Target, a thioredoxin domain-containing protein from Rhizobiaceae (possibly a single domain of it): MQTELPVAFALTDHFGQQVNASSYAGKWMLVFFGFTNCRVVCPRNLGKLSEALDLVDPGIALNIQPLYITVDPARDTPEVMREFLENRFPRFRGLTGDEHEINLAKENFGVFARRVDEGDGQYQMPHTSLTYLLDPDGRYHSHWPSVLELTEIHDRIRDAVVGAELVT

Starting minibinder: MKLTPAEEFQKLRKTKKELQEFFDDLYDDDDDDYDPEDIMYDLELLENMFYIYQFLGDLSFDEVIELFKKSKQ

Computed backbone of the complex, before any changes:
């Protein structure tokens, strides 16, 4: 059997706790990168993922940790991410860090982001909008694009969790 | 032959590096007449197209880029 190393990250969650992949050991990680000042793409995708998690059985949902990792750590402090997520997307744990920590996480997942100035000190952060699924050992399992339909997202999450339980 | 998850991830990361290079060339820093919001939508579209046509399909990187360029006409 060929093994792969867990996808490494070392970040700060929106409660101020230091976390890495082992912090969520035993759970699948549903990972999406974005930022709180994203106007359309991030809220839409977070909403779709939240709906998919609402559709799976609660027992399956308990095995999944949704994570929202910022590409914009300069503006997205732990408190900013908490305020953004807690009322709109309460299933998600927000992750941030310093620039170096975020750059390492982006590199390890294969995520890129680019600052684009809007003038008057405002900017946007066009970025990778894929969703990543990591298994309970933190290893890459699968990914999907933002266009994937809600029912397919639901089915992939269910099949991943149930399939792993049947094998073990 | 089906790829292992490790092989999939390696391919995904390679494609993301190529896409980043293309995307940076397309929206060069010295061209300031583009809308930042359109850049976000273009990247999302490209990633959807790469998933459908290259990851699930058999199109090359360049063939997907050509489809993207035609879609913008």
């Amino acid at each position: 059997m060929q093994t792969e190393l867990p996808v490494a990250f070392a970040l700060t969650d929106h409660f101020g706790q230091q976390v890495n992949a082992s912090s969520y050991a035993g759970k699948w990680m549903l990972v999406f990168f974005g930022f709180t000042n994203c106007r359309v793409v991030c809220p839409r995708n977070l909403g779709k993922l939240s709906e998919a998690l609402d559709l799976v059985d609660p027992g399956i949902a308990l095995n999944i940790q949704p994570l929202y990792i910022t590409v914009d750590p300069a503006r997205d402090t732990p408190e900013v991410m908490r305020e953004f997520l807690e009322n709109r997307f309460p299933r998600f744990r927000g992750l941030t860090g310093d620039e170096h920590e975020i750059n390492l996480a982006k590199e390890n997942f294969g995520v890129f982001a680019r600052r684009v100035d809007e003038g008057d000190g405002q900017y946007q952060m066009p970025h990778t909008s894929l969703t990543y699924l990591l298994d309970p050992d933190g290893r890459y399992h699968s990914h999907w694009p933002s266009v994937l339909e809600l029912t397919e997202i639901h089915d992939r999450i269910r099949d991943a969790v149930v399939g792993a339980e049947l094998v073990t | 032959m089906k790829l292992t998850p490790a092989e999939e991830f390696q391919k995904l990361r390679k494609t993301k590096k190529e896409l980043q290079e293309f995307f940076d060339d397309l929206y060069d820093d010295d061209d300031d007449d583009y809308d930042p919001e359109d850049i976000m939508y273009d990247l999302e579209l490209l990633e959807n197209m790469f998933y459908i046509y290259q990851f699930l399909g058999d199109l090359s990187f360049d063939e997907v880029i050509e489809l993207f360029k035609k879609s913008k006409q």

All structures and binding outcomes described here were computed, and none was measured.

## Round 1

Pro5Gly/Phe9Tyr, in the binder's first helix, reduced predicted binding. Phe9 had packed against target Val7, Phe109, Tyr132 and Tyr140. Tyrosine reached Thr3 and hydrogen-bonded to the target's Asn108 backbone, but lost Phe109 and Tyr132, suggesting that its hydroxyl drew the ring away from an aromatic patch. Position 5 only grazed the target with either residue, although glycine may have loosened the helix.

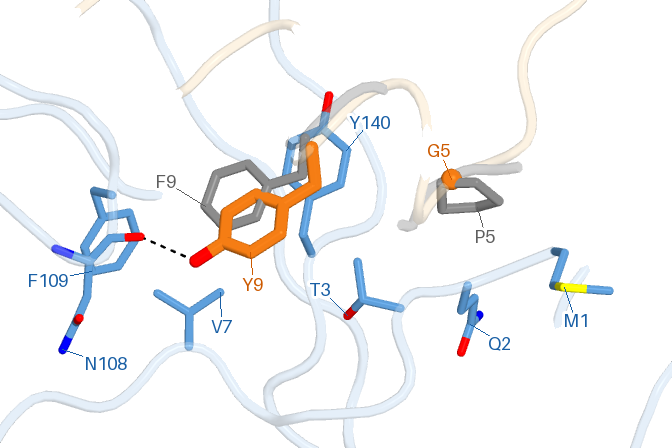
Phe9Tyr and Pro5Gly near target Val7, Asn108, Phe109 and Tyr140, with old side chains in gray, new ones in orange and target residues in blue. In every panel, a dashed line is a polar contact in that particular model; the text goes by what most predictions agree on, which may be fewer bonds.

## Round 2

Phe9Tyr/Asp24Thr was predicted to be harmful. Tyr9 again traded target Phe109 and Tyr132 for the backbone hydrogen bond. Farther along the first helix, neutral threonine could not keep Asp24's salt bridge to target Arg114. Either loss could have mattered.

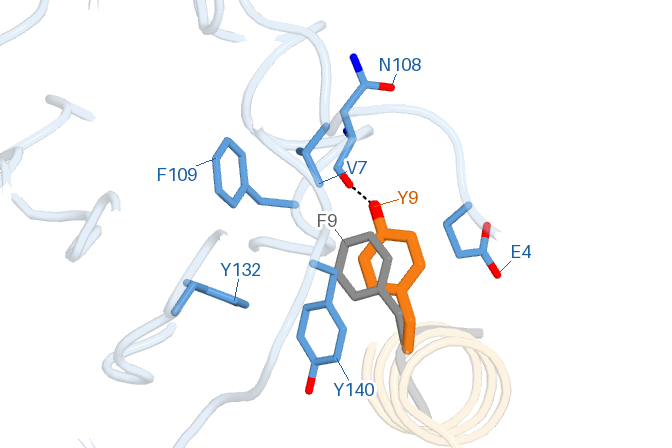
Phe9Tyr beside target Val7, Asn108, Phe109, Tyr132 and Tyr140.

## Round 3

With Tyr27Gln/Met40Tyr, the modelled interface deteriorated. Gln27 rested against target Arg114 without the earlier backbone hydrogen bond. In the second helix, Tyr40 kept methionine's contacts with target Val41, Pro126 and His127 and added Phe35, Cys38, Gln124 and Met125. However, binder residues 19, 36 and 41 each lost packing, so the bulky ring may have displaced the binder.

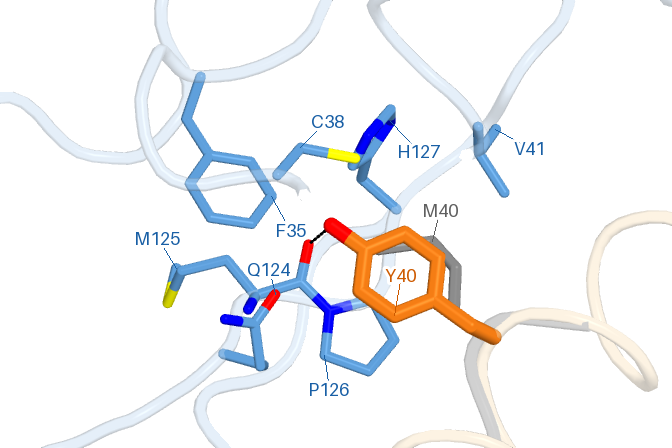
Met40Tyr among target Phe35, Cys38, Val41, Pro126 and His127.

## Round 4

Glu8His/Glu37Asp left predicted binding essentially unchanged. His8 still packed on target Tyr140, without glutamate's hydrogen bond, and the shorter Asp37 preserved the salt bridge to target Arg39. The starting design remained the incumbent.

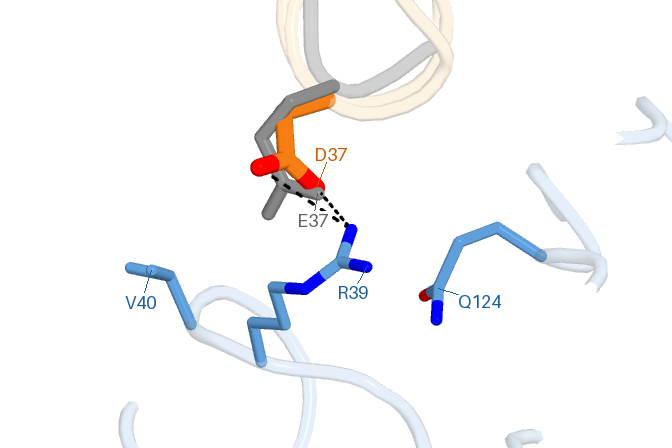
Glu37Asp near target Arg39, Val40 and Gln124.

## Round 5

Gln20Lys/Ile52Arg improved predicted binding, and both changes were carried forward. Lys20, in the first helix, lay against target Phe112 as glutamine had. In the second helix, Ile52 had only brushed target Val147, and arginine made no lasting contact. Binder Glu47 gained packing on target Leu130, but hydrogen bonds were lost at binder positions 47 and 48. The contacts did not explain the gain.

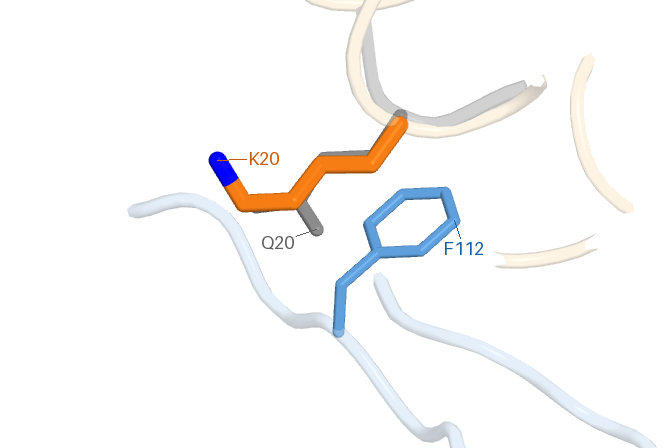
Gln20Lys beside target Phe112.

## Round 6

Predicted affinity was far lower for Lys20Trp/Glu44Tyr, which could not be placed reliably on the target. Glu44, in the second helix, had formed a salt bridge with target Arg44 and a hydrogen bond with Ser146. A neutral ring could not supply that charge, though tryptophan might also have crowded target Phe112.

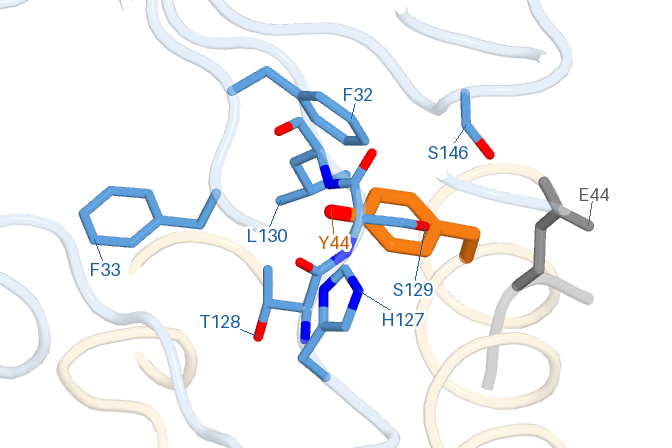
Glu44Tyr, laid onto the incumbent's pose, near target His127, Thr128, Ser129 and Ser146.

## Round 7

Arg13Thr/Pro36Val sharply reduced predicted binding, leaving no dependable model of the complex. Arg13, in the first helix, had only skimmed target residues 107 to 110, while Pro36 had packed against target Val116, Glu118 and Gln124 at the start of the second helix. Both replacements branch close to the backbone, which can disfavor helices, but the cause remained uncertain.

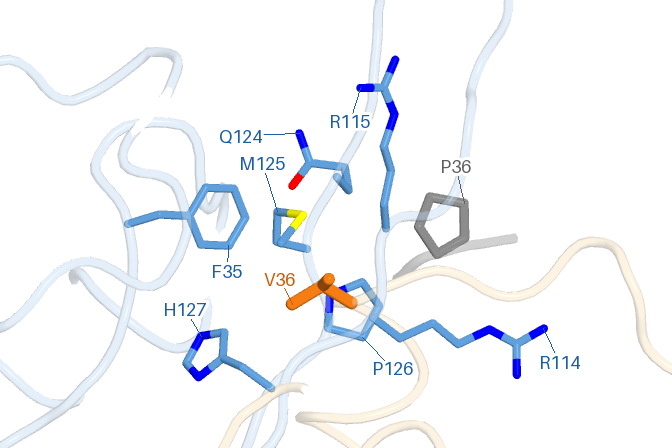
Pro36Val, laid onto the incumbent's pose, near target Gln124, Met125 and Pro126.

## Round 8

Glu37Asp/Met40Arg was predicted to be harmful. Asp37 kept its salt bridge to target Arg39. Arg40 gained a hydrogen bond to target Gln124, but gave up Pro126 and His127 and brought positive charge close to Arg39. Since Asp37 had been tolerated in round 4, lost packing and repulsion at position 40 were the likelier causes.

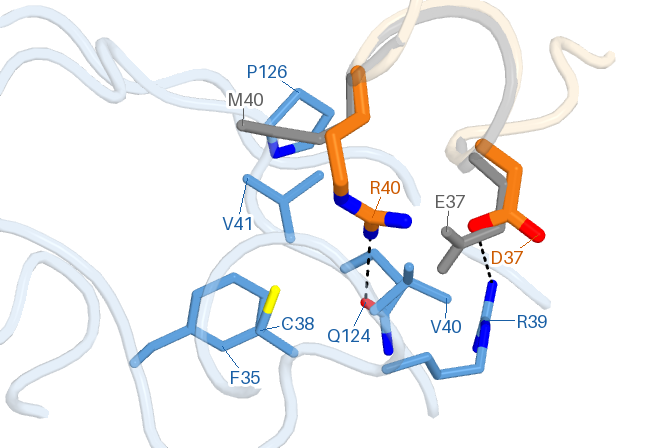
Met40Arg and Glu37Asp near target Arg39, Val41, Gln124 and Pro126.

## Round 9

The modelled interface deteriorated severely with Met40Leu/Glu47Lys, and no convincing binding position emerged. Glu47, in the second helix, had hydrogen-bonded to both the side chain and backbone of target Ser129. Lysine cannot accept hydrogen bonds as a carboxylate does. Branched leucine may also have fitted poorly where flexible methionine had lain.

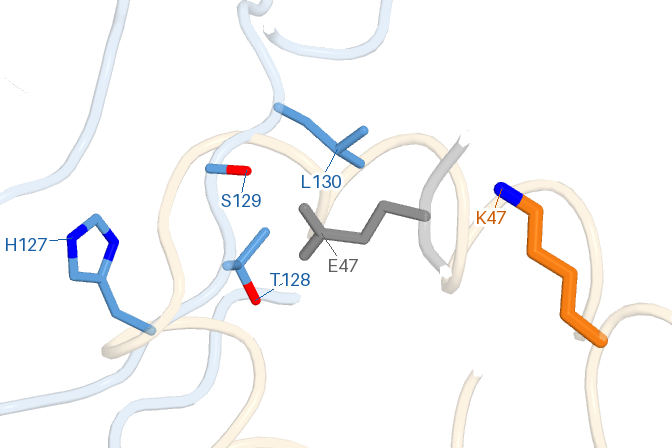
Glu47Lys, laid onto the incumbent's pose, beside target His127, Thr128, Ser129 and Leu130.

## Round 10

Phe9Tyr/Glu44Gln lowered predicted affinity. Tyr9 once more left target Phe109 and bonded to the Asn108 backbone. Gln44 kept the hydrogen bond to target Ser146, but lost the Arg44 salt bridge and Val147 packing. An amide preserves glutamate's shape without its charge, which may have added to any cost at position 9.

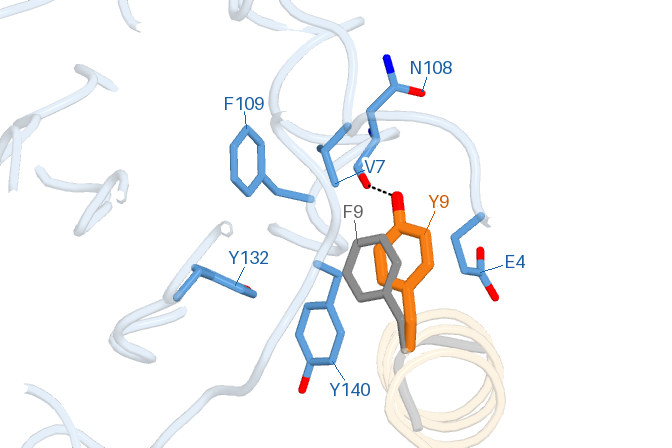
Phe9Tyr near target Val7, Asn108, Phe109 and Tyr140.

## Round 11

Arg13Met/Tyr51Asn was predicted to be very harmful, and the binder's placement became uncertain. Tyr51, late in the second helix, had covered target His143, Trp144 and Pro145 and hydrogen-bonded to Arg156. Asparagine was probably too small to do both, although the loss of Arg13 could have contributed.

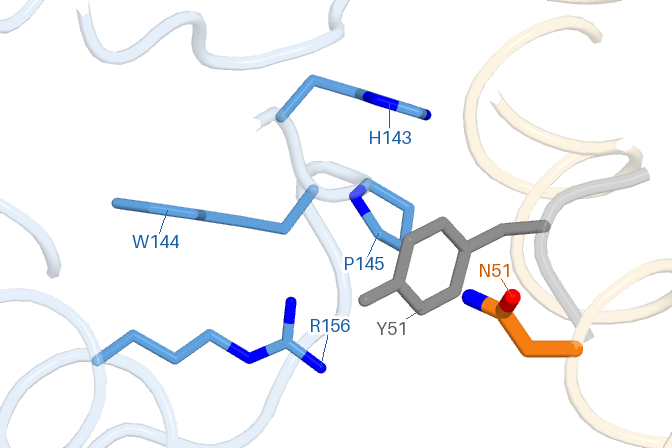
Tyr51Asn, laid onto the incumbent's pose, facing target His143, Trp144, Pro145 and Arg156.

## Round 12

Predicted binding fell steeply with Asp24Glu/Met40Asn, which yielded no trustworthy complex. Glu24 retained the charge that had paired with target Arg114. Suspicion therefore fell more on Asn40, a short polar residue where methionine had packed against target Val41, Pro126 and His127.

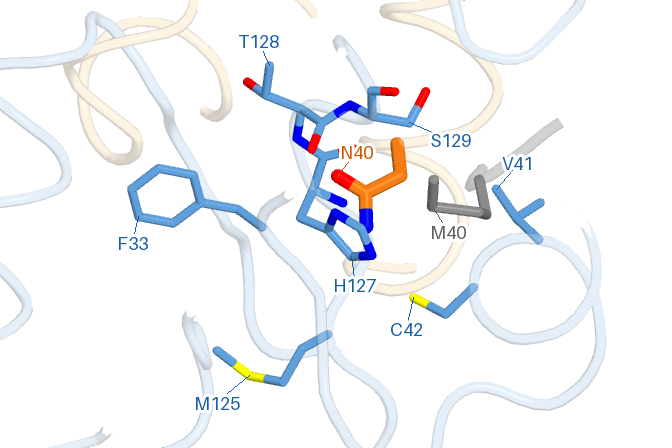
Met40Asn, laid onto the incumbent's pose, near target Val41, Cys42, Met125 and His127.

## Round 13

Glu37Asp/Asn48Gln was predicted to be harmless, though it did not displace the incumbent. Asp37 again paired with target Arg39. Gln48, in the second helix, kept contact with target Val147 but lost Pro145. Both positions seemed to tolerate a small difference in length.

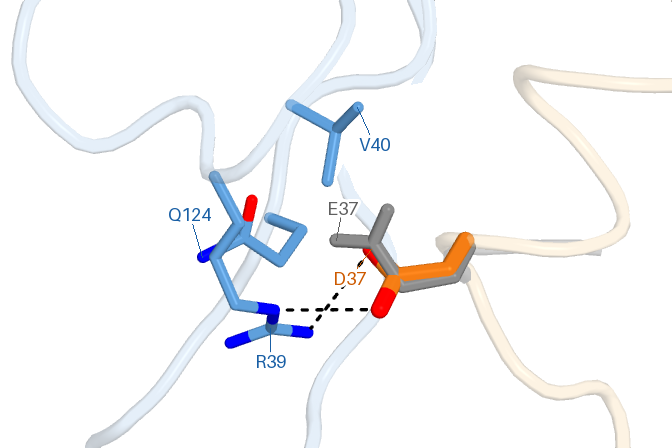
Glu37Asp beside target Arg39, Val40 and Gln124.

## Round 14

Leu12Pro/Glu37Asp greatly reduced predicted binding, with no reliable arrangement of the two proteins. Leu12 had packed against target Leu130, Tyr132 and His143. Given the earlier tolerance of Asp37, proline was the probable cause, since it removed that leucine and put a helix breaker within the first helix.

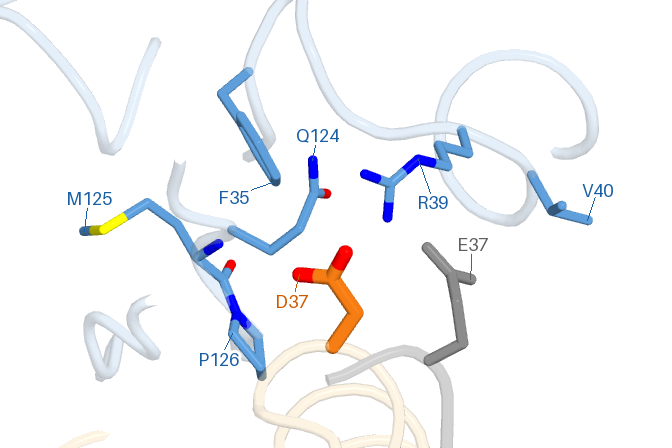
Glu37Asp, laid onto the incumbent's pose, near target Arg39, Val40 and Gln124.

## Round 15

The modelled interface improved with Asp24Trp/Pro36Ala, and this variant became the incumbent. Trp24 gave up the salt bridge to target Arg114 and instead packed across Phe112, Ala113, Arg114 and Pro126. Ala36 kept target Val116 and Gln124 but lost Glu118. Binder Lys16 and Glu47 also gained hydrogen bonds to target Thr128. The broad indole ring plausibly offered more than an exposed ion pair, although neither change was tried alone.

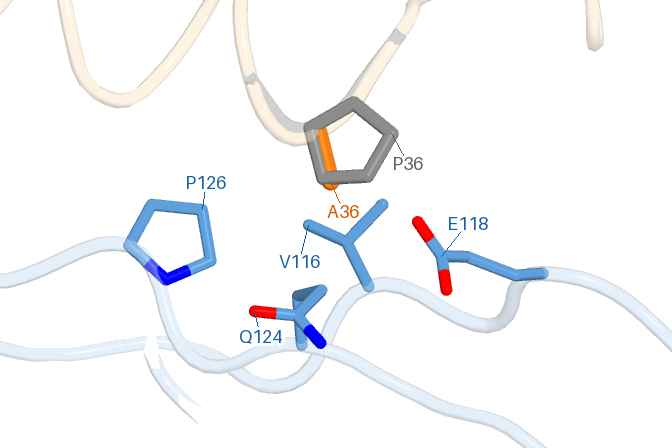
Pro36Ala beside target Val116, Glu118, Gln124 and Pro126.

## Round 16

Glu47Leu/Leu56Glu made predicted affinity much lower and left the binding geometry unresolved. Leucine could not reproduce Glu47's hydrogen bonds to target Thr128 and Ser129. Leu56, in the second helix, had made no steady target contact, so any effect of glutamate there may have come through the binder's own fold.

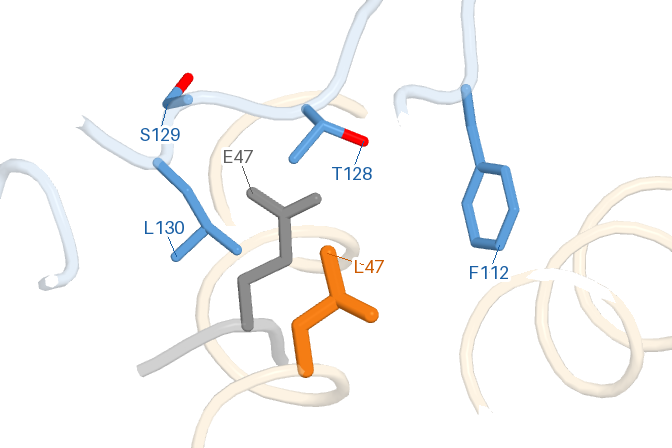
Glu47Leu near target Phe112, Thr128, Ser129 and Leu130.

## Round 17

Arg13Leu/Lys16Met was predicted to be strongly harmful, and no credible complex was found. Arg13 had packed on target Asn108. Lys16, a helical turn away, had lain against target Gly110, Phe112 and Leu130 and hydrogen-bonded to Thr128. The replacements kept hydrocarbon bulk but removed both positive tips, suggesting that packing alone was insufficient here.

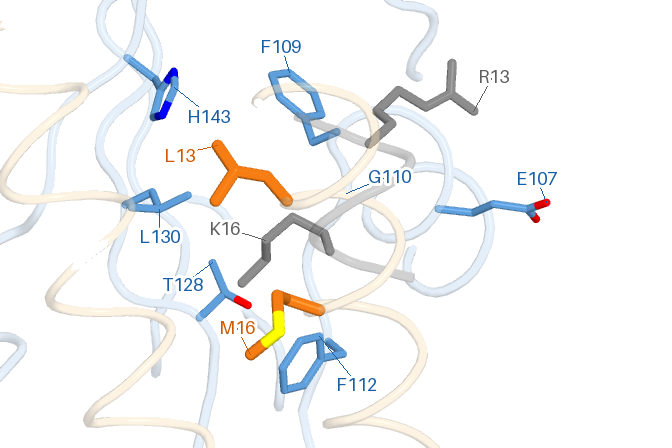
Lys16Met and Arg13Leu, laid onto the incumbent's pose, near target Glu107, Gly110, Phe112, Thr128 and Leu130.

## What the predictions favored

The best design came from round 15 and carried Gln20Lys/Asp24Trp/Pro36Ala/Ile52Arg. Its predicted binding was far better than that of the starting design, and its interface was modelled with confidence.

Final sequence: MKLTPAEEFQKLRKTKKELKEFFWDLYDDDDDDYDAEDIMYDLELLENMFYRYQFLGDLSFDEVIELFKKSKQ

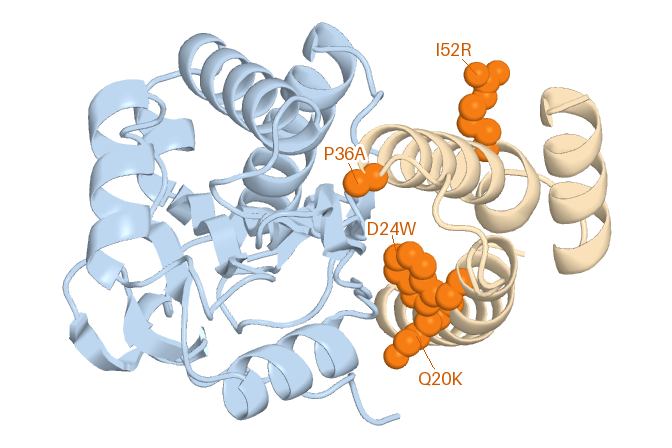
The final complex, with the target in pale blue, the binder in pale orange and side chains that differ from the start as orange spheres.

Because changes came in pairs, the preferences at single positions were inferences. On the binder's first helix, the predictions favored phenylalanine at 9 against target Val7, Phe109 and Tyr140, leucine at 12 against His143, and a large aromatic at 24 across Phe112 to Arg114 and Pro126. They also favored keeping Arg13 and Lys16, with Lys20 beside target Phe112.

On the second helix, they favored flexible, nonpolar Met40 against target Val41, Pro126 and His127, and Tyr51 over His143 to Pro145. Glutamate was preferred at 44, opposite target Arg44 and Ser146, and at 47, opposite Thr128 and Ser129. Alanine suited position 36, either acid served at 37 opposite target Arg39, and positions 8 and 48 allowed some variation.

The changes to avoid, according to the predictions, were tyrosine at 9, proline at 12, a branched, bulky, polar or charged replacement for Met40, a small residue at 51, and removal of the charges at 13, 16, 44 or 47.